The target is methylated-DNA--protein-cysteine methyltransferase.

Target sequence: MYYAIFESPIGPILLAGDEEGLKYVNFMKGKKKIEVPDSWVENEEFFREASRQLEAYFAGELKSFDVKLAPEGTEFQKSVWNALKEIPYGETRTYGEIAKNIGNPKASRAVGLANNRNPIAIIVPCHRVIGANGKLTGYASGLDIKEFLLKLEGSC

Starting minibinder sequence: DEEEEDEEWILIELEMFQEEKKLRRRGLPVGGNDEEFEKEFRDFLKYLRDNNIEYDEEDFEIQ

Folding the sequences together gives this model.
């Protein structure tokens, strides 16, 4: 497993993955140390293309990612994360809309849990999912990052 | 019919908690801290007890 730190306008981001694909895109949120398994190897070159796309995204120049992803999770989580990837740049969906899209229209709560467990921020756009009333109130601890991303995309 | 749907979502949510517990045991960067995760899981299990919802503890690692 390789990892690198990507510097962004809203702080450092951990990138991690291997030959299967990108597995983690995590905001470090003021952490100064990388907390990853000792067996992982820092390799910025491995993430050159992903970093290029992230730079373009934060510059407002890239609206869709073309990066190989290999997140770990349950089958339900993967079905949710795949549906998230279909939300266009600049748009939002409700948890209920995602639940309906994956064929489980009564699963809004479980979709919310899966969305909150997204290991690949930004590229799997969990920030584009909002509450049924259009409110962000359920994410107070992450609200500043979510608002930043939505404003960057022109959706709030 | 509603009870069947509740049991389905309970099992799906238990699977998600179990998966996250396995990833944290491997030291993977799954977000948040372990104390917050354990509290979330305990609150979920308390919800199940308070609503008399049963699940097979042998199929899940409950600690």
């Amino acid at each position: 497993m390789y990892y690198a730190i990507f510097e962004s306008p809203i702080g450092p981001i951990l990138l991690a993955g291997d030959e299967e694909g990108l597995k983690y895109v995590n905001f470090m949120k003021g952490k100064k140390k990388i907390e990853v398994p000792d067996s992982w190897v820092e390799n910025e070159e491995f993430f050159r293309e992903a970093s290029r796309q992230l730079e373009a995204y934060f510059a407002g120049e890239l609206k869709s990612f073309d990066v190989k992803l290999a997140p770990e999770g349950t089958e339900f989580q993967k079905s949710v994360w795949n549906a998230l990837k279909e939300i266009p740049y600049g748009e939002t969906r409700t948890y209920g809309e995602i639940a309906k899209n994956i064929g489980n229209p009564k699963a809004s709560r479980a979709v919310g849990l899966a969305n909150n467990r997204n290991p690949i921020a930004i590229i799997v756009p969990c920030h584009r999912v909002i509450g049924a009333n259009g409110k962000l109130t359920g994410y107070a601890s992450g609200l500043d990052i979510k608002e930043f991303l939505l404003k960057l995309e022109g959706s709030c | 019919d509603e009870e069947e749907e509740d049991e389905e979502w309970i099992l799906i949510e238990l699977e998600m908690f179990q998966e996250e517990k396995k990833l944290r045991r491997r030291g993977l960067p799954v977000g948040g801290n372990d104390e917050e995760f354990e509290k979330e899981f305990r609150d979920f299990l308390k919800y199940l007890r308070d609503n008399n919802i049963e699940y097979d503890e042998e199929d899940f690692e409950i600690q």

All structures here were modeled, and the effects on binding are estimates from those models that no experiment has tested.

## Step 1: W9Y, G27I and P29V

Together, W9Y, G27I and P29V gave a much poorer predicted binder than the starting design, which remained the reference. In that reference, binder W9 on the first helix lay against target N104 and A107, and G27 in the following loop grazed target P37. Binder P29 nestled against target L14, Y24 and W40, with a backbone hydrogen bond to N26. The variant could not be placed reliably, and no single mutation could be blamed.

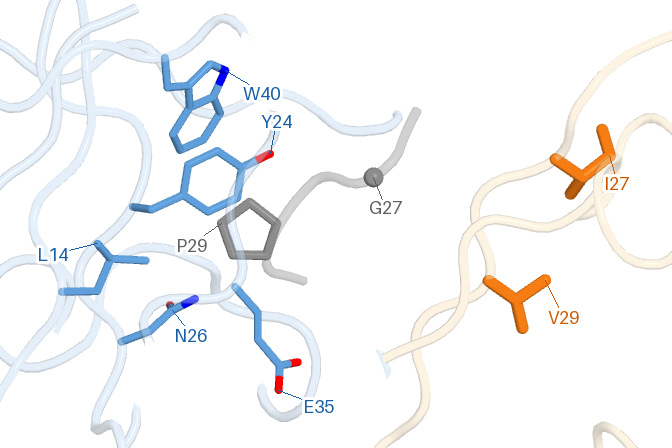
P29V and G27I on the earlier pose near target L14, Y24, N26 and W40, with old side chains gray, new ones orange and target residues blue. These views use one predicted model apiece and draw its polar contacts as dashes; the description keeps to bonds found in a majority of the models.

## Step 2: E5W, E19N and P29H

Predicted binding was weaker with E5W, E19N and P29H, and the reference stood. Binder E5, near the N-terminus, had formed a salt bridge with target K106, while E19 on the first helix had rested on target G73 and T74. Tryptophan could not supply that charge, and histidine put a polar ring in place of P29. Either might have mattered, but the variant's pose was too uncertain to tell.

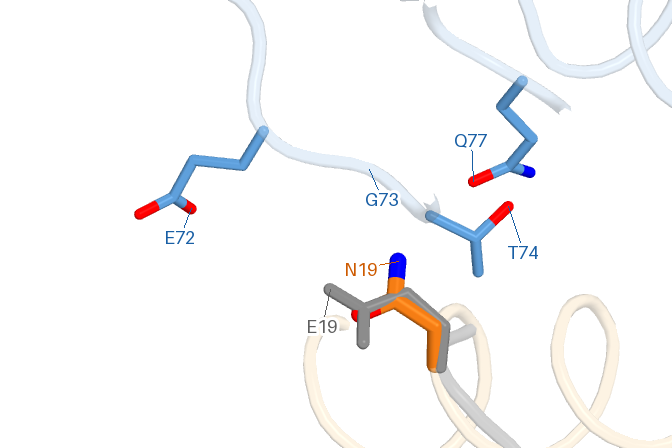
E19N beside target E72, G73, T74 and Q77.

## Step 3: M16I

M16I, in the binder's first helix, was predicted to stabilize the complex and became the reference. Methionine had reached target F76, Q77, A110, L113 and A114; isoleucine kept F76, Q77 and L113. The contacts alone did not explain the gain. Possibly the stiffer, branched side chain covered this largely hydrophobic patch while giving up less freedom of motion.

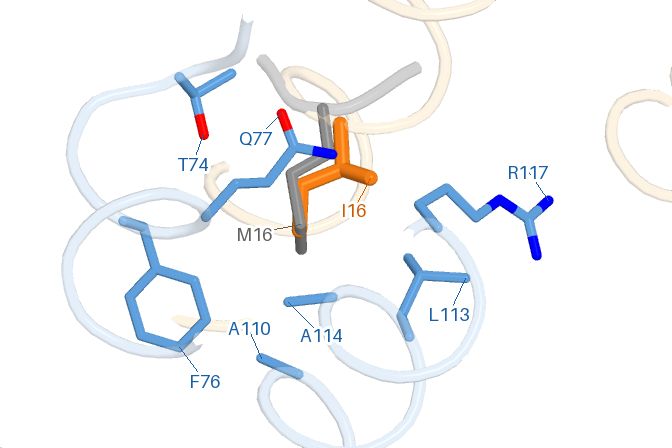
M16I among target F76, Q77, A110, L113 and A114.

## Step 4: E13D, E19Q and P29V

E13D, E19Q and P29V were predicted to destabilize the complex severely and were discarded. Binder E13, on the first helix, had lain against target R109, A110 and L113 and paired with the charge of R109, which a shorter aspartate might struggle to reach. E19Q also removed a charge beside target G73 and T74, and the loop again lost its proline. No dependable pose emerged to separate these effects.

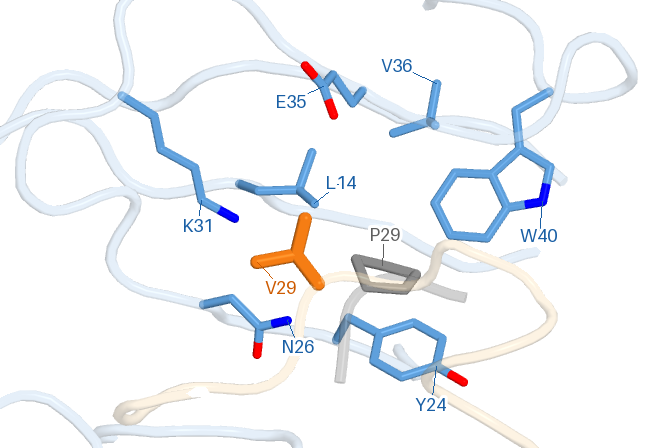
P29V near target L14, Y24, N26 and W40.

## Step 5: E19F and P29L

Combining E19F with P29L made a far poorer predicted binder, so the M16I design remained the reference. Both mutations introduced larger hydrophobic groups, one where the binder had met target G73 and T74, the other where it had met L14, Y24 and W40. The model found no convincing placement. Every variant without P29 had so far lost ground, though always with other mutations present.

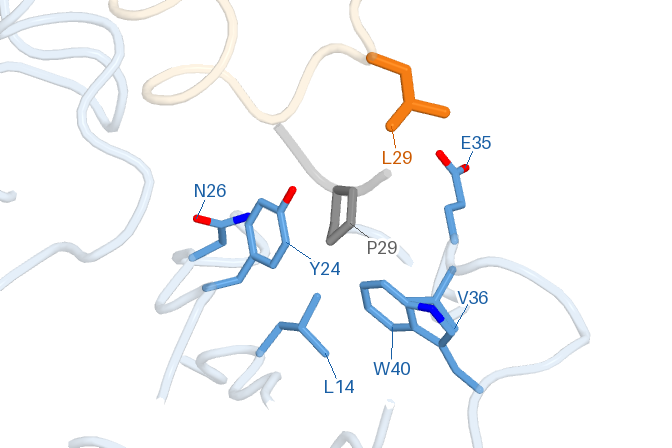
P29L on the earlier pose, near target L14, Y24, N26 and W40.

## Step 6: E5D, E15Y and E20Y

With E5D, E15Y and E20Y, predicted binding was much weaker, and none was kept. Binder E15 had only brushed target T74, but its first-helix neighbor E20 had formed a salt bridge with target R117, as E5 had with K106. Removing one bridging carboxylate and shortening the other side chain was a plausible cause, although the new contacts could not be established.

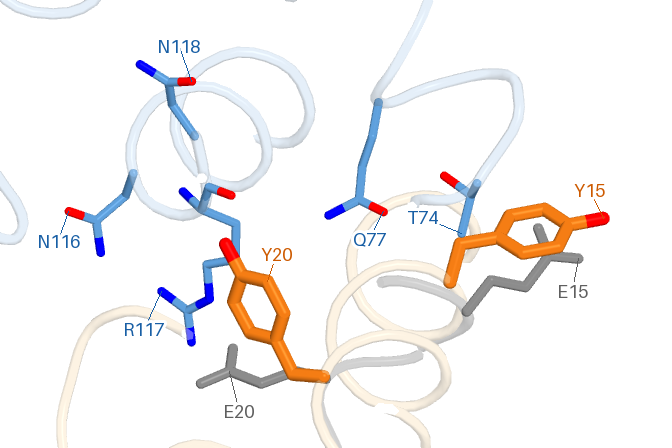
E15Y and E20Y on the earlier pose, near target T74, Q77 and R117.

## Step 7: E15Q and E40L

E15Q and E40L produced a poorer predicted binder and were dropped. Binder Q15 skimmed target T74 just as glutamate had. On the binder's second helix, L40 lay against target N116, and the E40 salt bridge to R117 was gone. Target R117 gained a contact with binder F37 and a backbone hydrogen bond from binder G31, but also came near the like charge of binder R24. Poorer charge pairing seemed the likeliest explanation, though E40L was not tested alone.

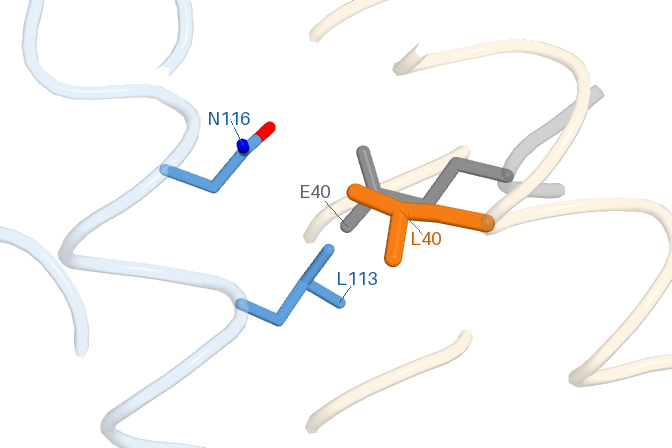
E40L near target L113 and N116, with the old binder laid onto the new pose.

## Step 8: E20D and G27K

The pair E20D and G27K was predicted to destabilize the complex greatly, leaving the reference in place. Aspartate kept the charge of binder E20 but had less reach toward target R117. Lysine added bulk and reduced backbone freedom where binder G27 had passed lightly over target E35, V36 and P37. With no trustworthy pose, either could have been responsible.

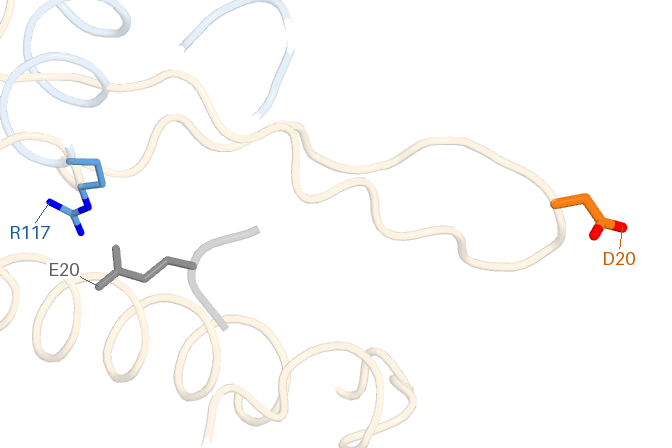
E20D on the earlier pose, beside target R117.

## Step 9: Y47R

Y47R left predicted binding essentially unchanged and was not adopted at this step. Tyrosine on the binder's second helix had made only glancing contact with target R109. Arginine lay more fully against it, but brought two positive charges together, so the effects may have canceled. Elsewhere, binder W9 gained contact with target F76, and binder L28 lost contact with target P37.

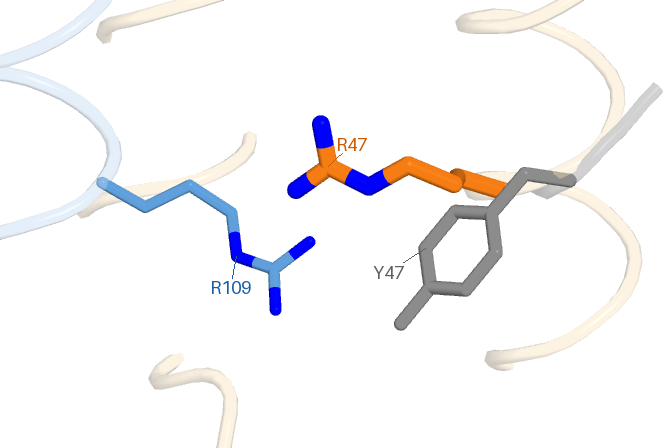
Y47R beside target R109.

## Step 10: R26A

Predicted binding became far weaker with R26A alone, and the mutation was rejected. Binder R26, at the end of the first helix, had formed a salt bridge with target E72. Alanine had neither the charge nor the length for this, and the binder no longer settled into a reliable position. The bridge was probably an important anchor.

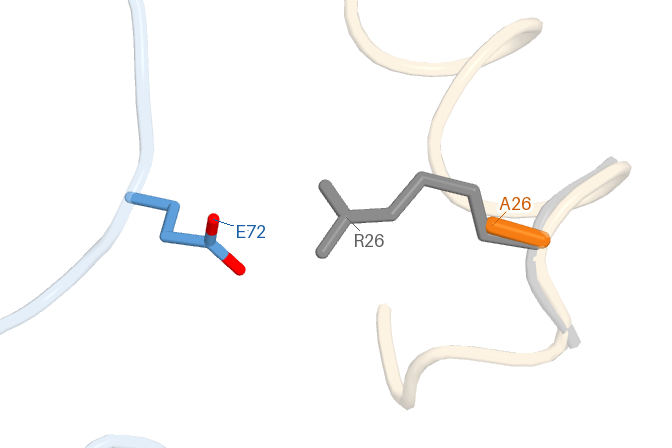
R26A on the earlier pose, opposite target E72.

## Step 11: W9L and Y47R

W9L with Y47R gave a better predicted binder, and both entered the reference. Binder L9 kept the tryptophan's contacts with target K106 and A107 but not N104. Binder R47 again lay against target R109, while binder E20 lost its packing against target R117. Since Y47R alone had been neutral, the gain pointed to W9L, by itself or in partnership. A smaller aliphatic group may have suited this site, though the contacts offered no clear reason.

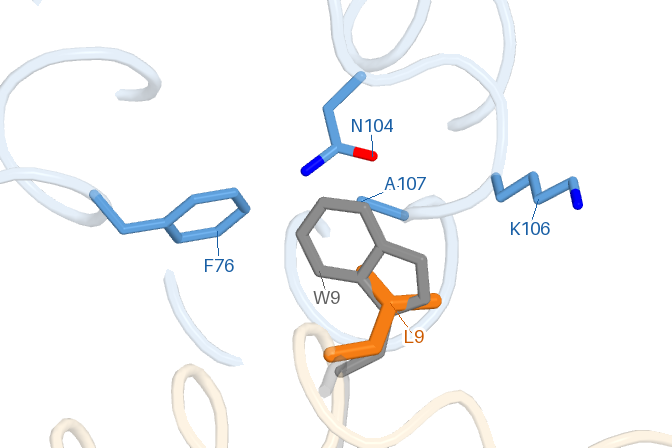
W9L near target F76, N104, K106 and A107.

## Step 12: E19F and G31Q

E19F and G31Q were predicted to leave the complex about as stable as before, so the reference was retained. Binder F19 covered target G73 and T74, as glutamate had, and extended to E72. In the binder's loop, G31 had lacked a steady partner, whereas Q31 lightly met target V25, N26, F27 and N118. The loss of the backbone hydrogen bond from binder P29 to target N26 may have offset these additions.

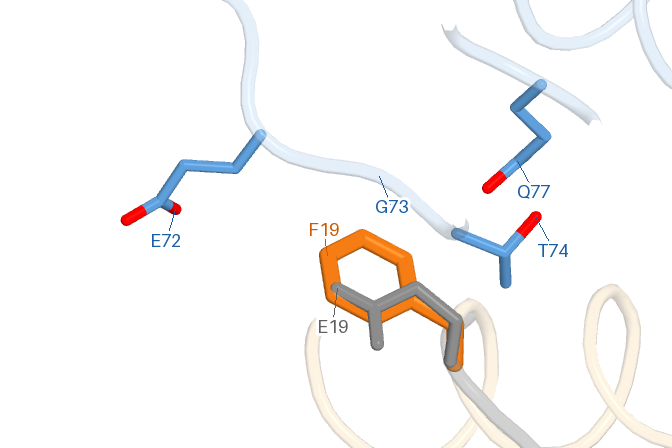
E19F beside target E72, G73, T74 and Q77.

## Step 13: E8R and E19F

A much poorer predicted binder resulted from E8R and E19F, and it was set aside. Binder E8, early in the first helix, had made no lasting target contact, and the variant's placement was unreliable. E19F had just been tolerated alongside G31Q, so suspicion fell on the charge reversal, but the contacts did not explain the loss.

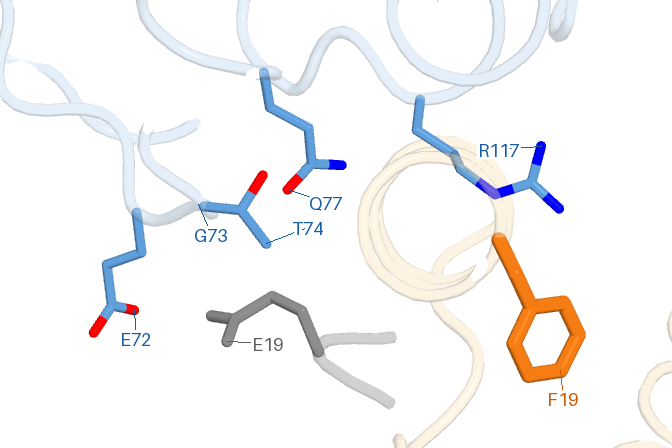
E19F on the earlier pose, near target E72, G73 and T74.

## Step 14: E19F, P29L and G31Q

E19F, P29L and G31Q made predicted binding much weaker, and the reference held. This variant, which had no credible pose, differed from the neutral one of step 12 only by P29L. That singled out the loss of the binder's proline, whose ring had sat against target L14, Y24 and W40.

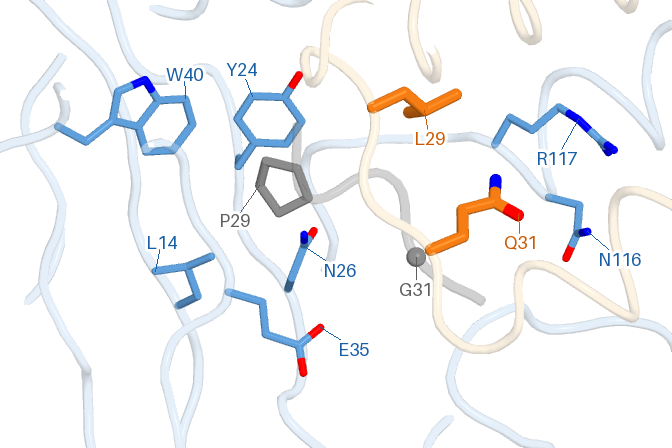
P29L and G31Q on the earlier pose, near target L14, Y24, N26, W40 and R117.

## Step 15: E19F, G31Q and G32V

Predicted binding was stronger with E19F, G31Q and G32V, and all were carried forward. Binder F19 again spanned target E72, G73 and T74. Binder Q31 now hydrogen-bonded to target N26 and lay against R117, N118 and P119, while V32, unlike the glycine before it, grazed target N116, R117 and A140. Binder E20 regained its packing on target R117, and P29 lost its hydrogen bond to target N26.

Only G32V distinguished this variant from that of step 12. Because valine itself touched so little, it may have worked by restricting the loop and positioning Q31.

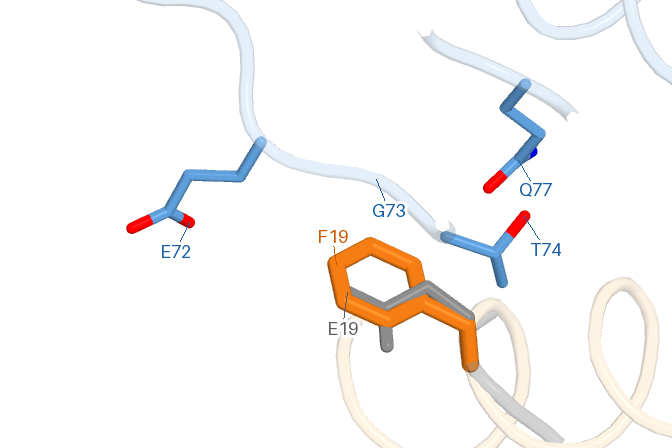
E19F against target E72, G73 and T74, with Q77 nearby.

## Step 16: P29L

On its own, P29L was predicted to destabilize the complex sharply and was not kept. Binder L29 left target L14, Y24 and W40 and merely brushed R117. Binder L28 lost target P37, and Q31 exchanged its hydrogen bond to target N26 for one to the R117 backbone. These shifts suggested that proline both fitted the hydrophobic patch and held the loop in shape, a role that hydrophobicity alone could not fill.

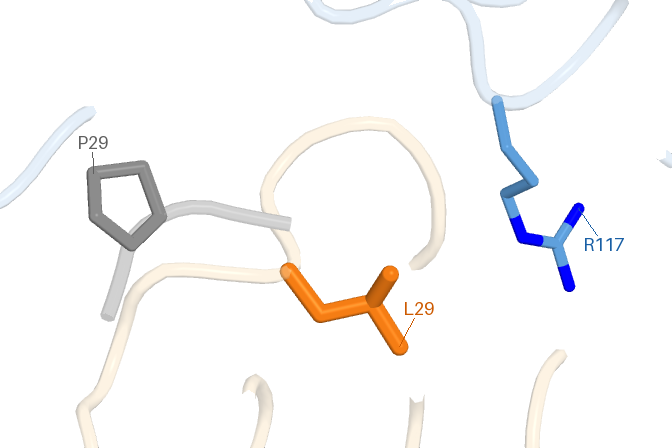
P29L near target R117, with the old binder laid onto the new pose.

## Step 17: I62L

I62L was neither a better nor a poorer predicted binder, and the reference stayed. Near the binder's C-terminus, neither side chain had a persistent target contact. The hydrogen bond from binder Q31 to target N26 disappeared without evident cost, suggesting that it was not essential.

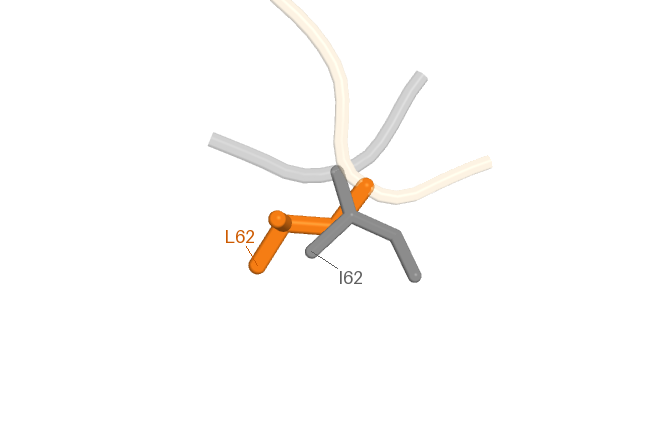
I62L, with no target residue close enough to be drawn.

## Step 18: E8R and P29L

Predicted binding was far weaker with E8R and P29L, and both were discarded. The variant lacked the proline that had met target L14, Y24 and W40, and could not be positioned with confidence. P29L alone had already caused a large loss, so little could be learned about binder E8, which had no steady target partner.

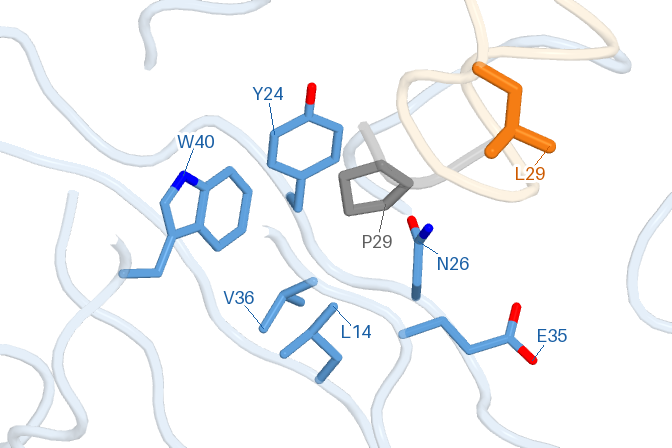
P29L on the earlier pose, near target L14, Y24, N26 and W40.

## What the predictions favored

The best design came from step 15 and carried W9L, M16I, E19F, G31Q, G32V and Y47R. It was a far better predicted binder than the starting design, with a confidently modeled interface.

Final sequence: DEEEEDEELILIELEIFQFEKKLRRRGLPVQVNDEEFEKEFRDFLKRLRDNNIEYDEEDFEIQ

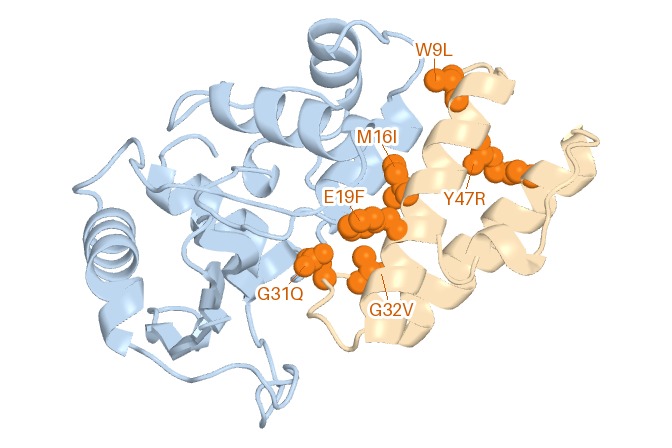
The final complex, with the target pale blue, the binder pale orange and side chains that differ from the start as orange spheres.

The predictions favored a hydrophobic face on the binder's first helix, with moderately sized aliphatic side chains at positions 9 and 16. Binder L9 met target K106 and A107, while I12, I16 and F17 together covered target F76, Q77 and L113, and E13 lay along R109, A110 and L113. Phenylalanine at binder position 19 was accommodated over target E72, G73 and T74, though its own benefit was never isolated.

In the loop, the clearest preference was for binder P29 against target L14, Y24 and W40, with binder L28 alongside on P37 and W40. Binder Q31, beside target N26 and R117 to P119, was part of a predicted gain only once V32 accompanied it.

Complementary charges completed the interface: binder R26 paired with target E72, binder E20 and E40 with target R117, and binder E5, in the final model, with target R109. Binder positions 47 and 62 tolerated the mutations tried. The predictions argued most directly against replacing P29 or removing the R26 side chain. More tentatively, since these changes came only in combinations, they disfavored shortening or neutralizing the bridging glutamates, enlarging G27 and reversing the charge of E8.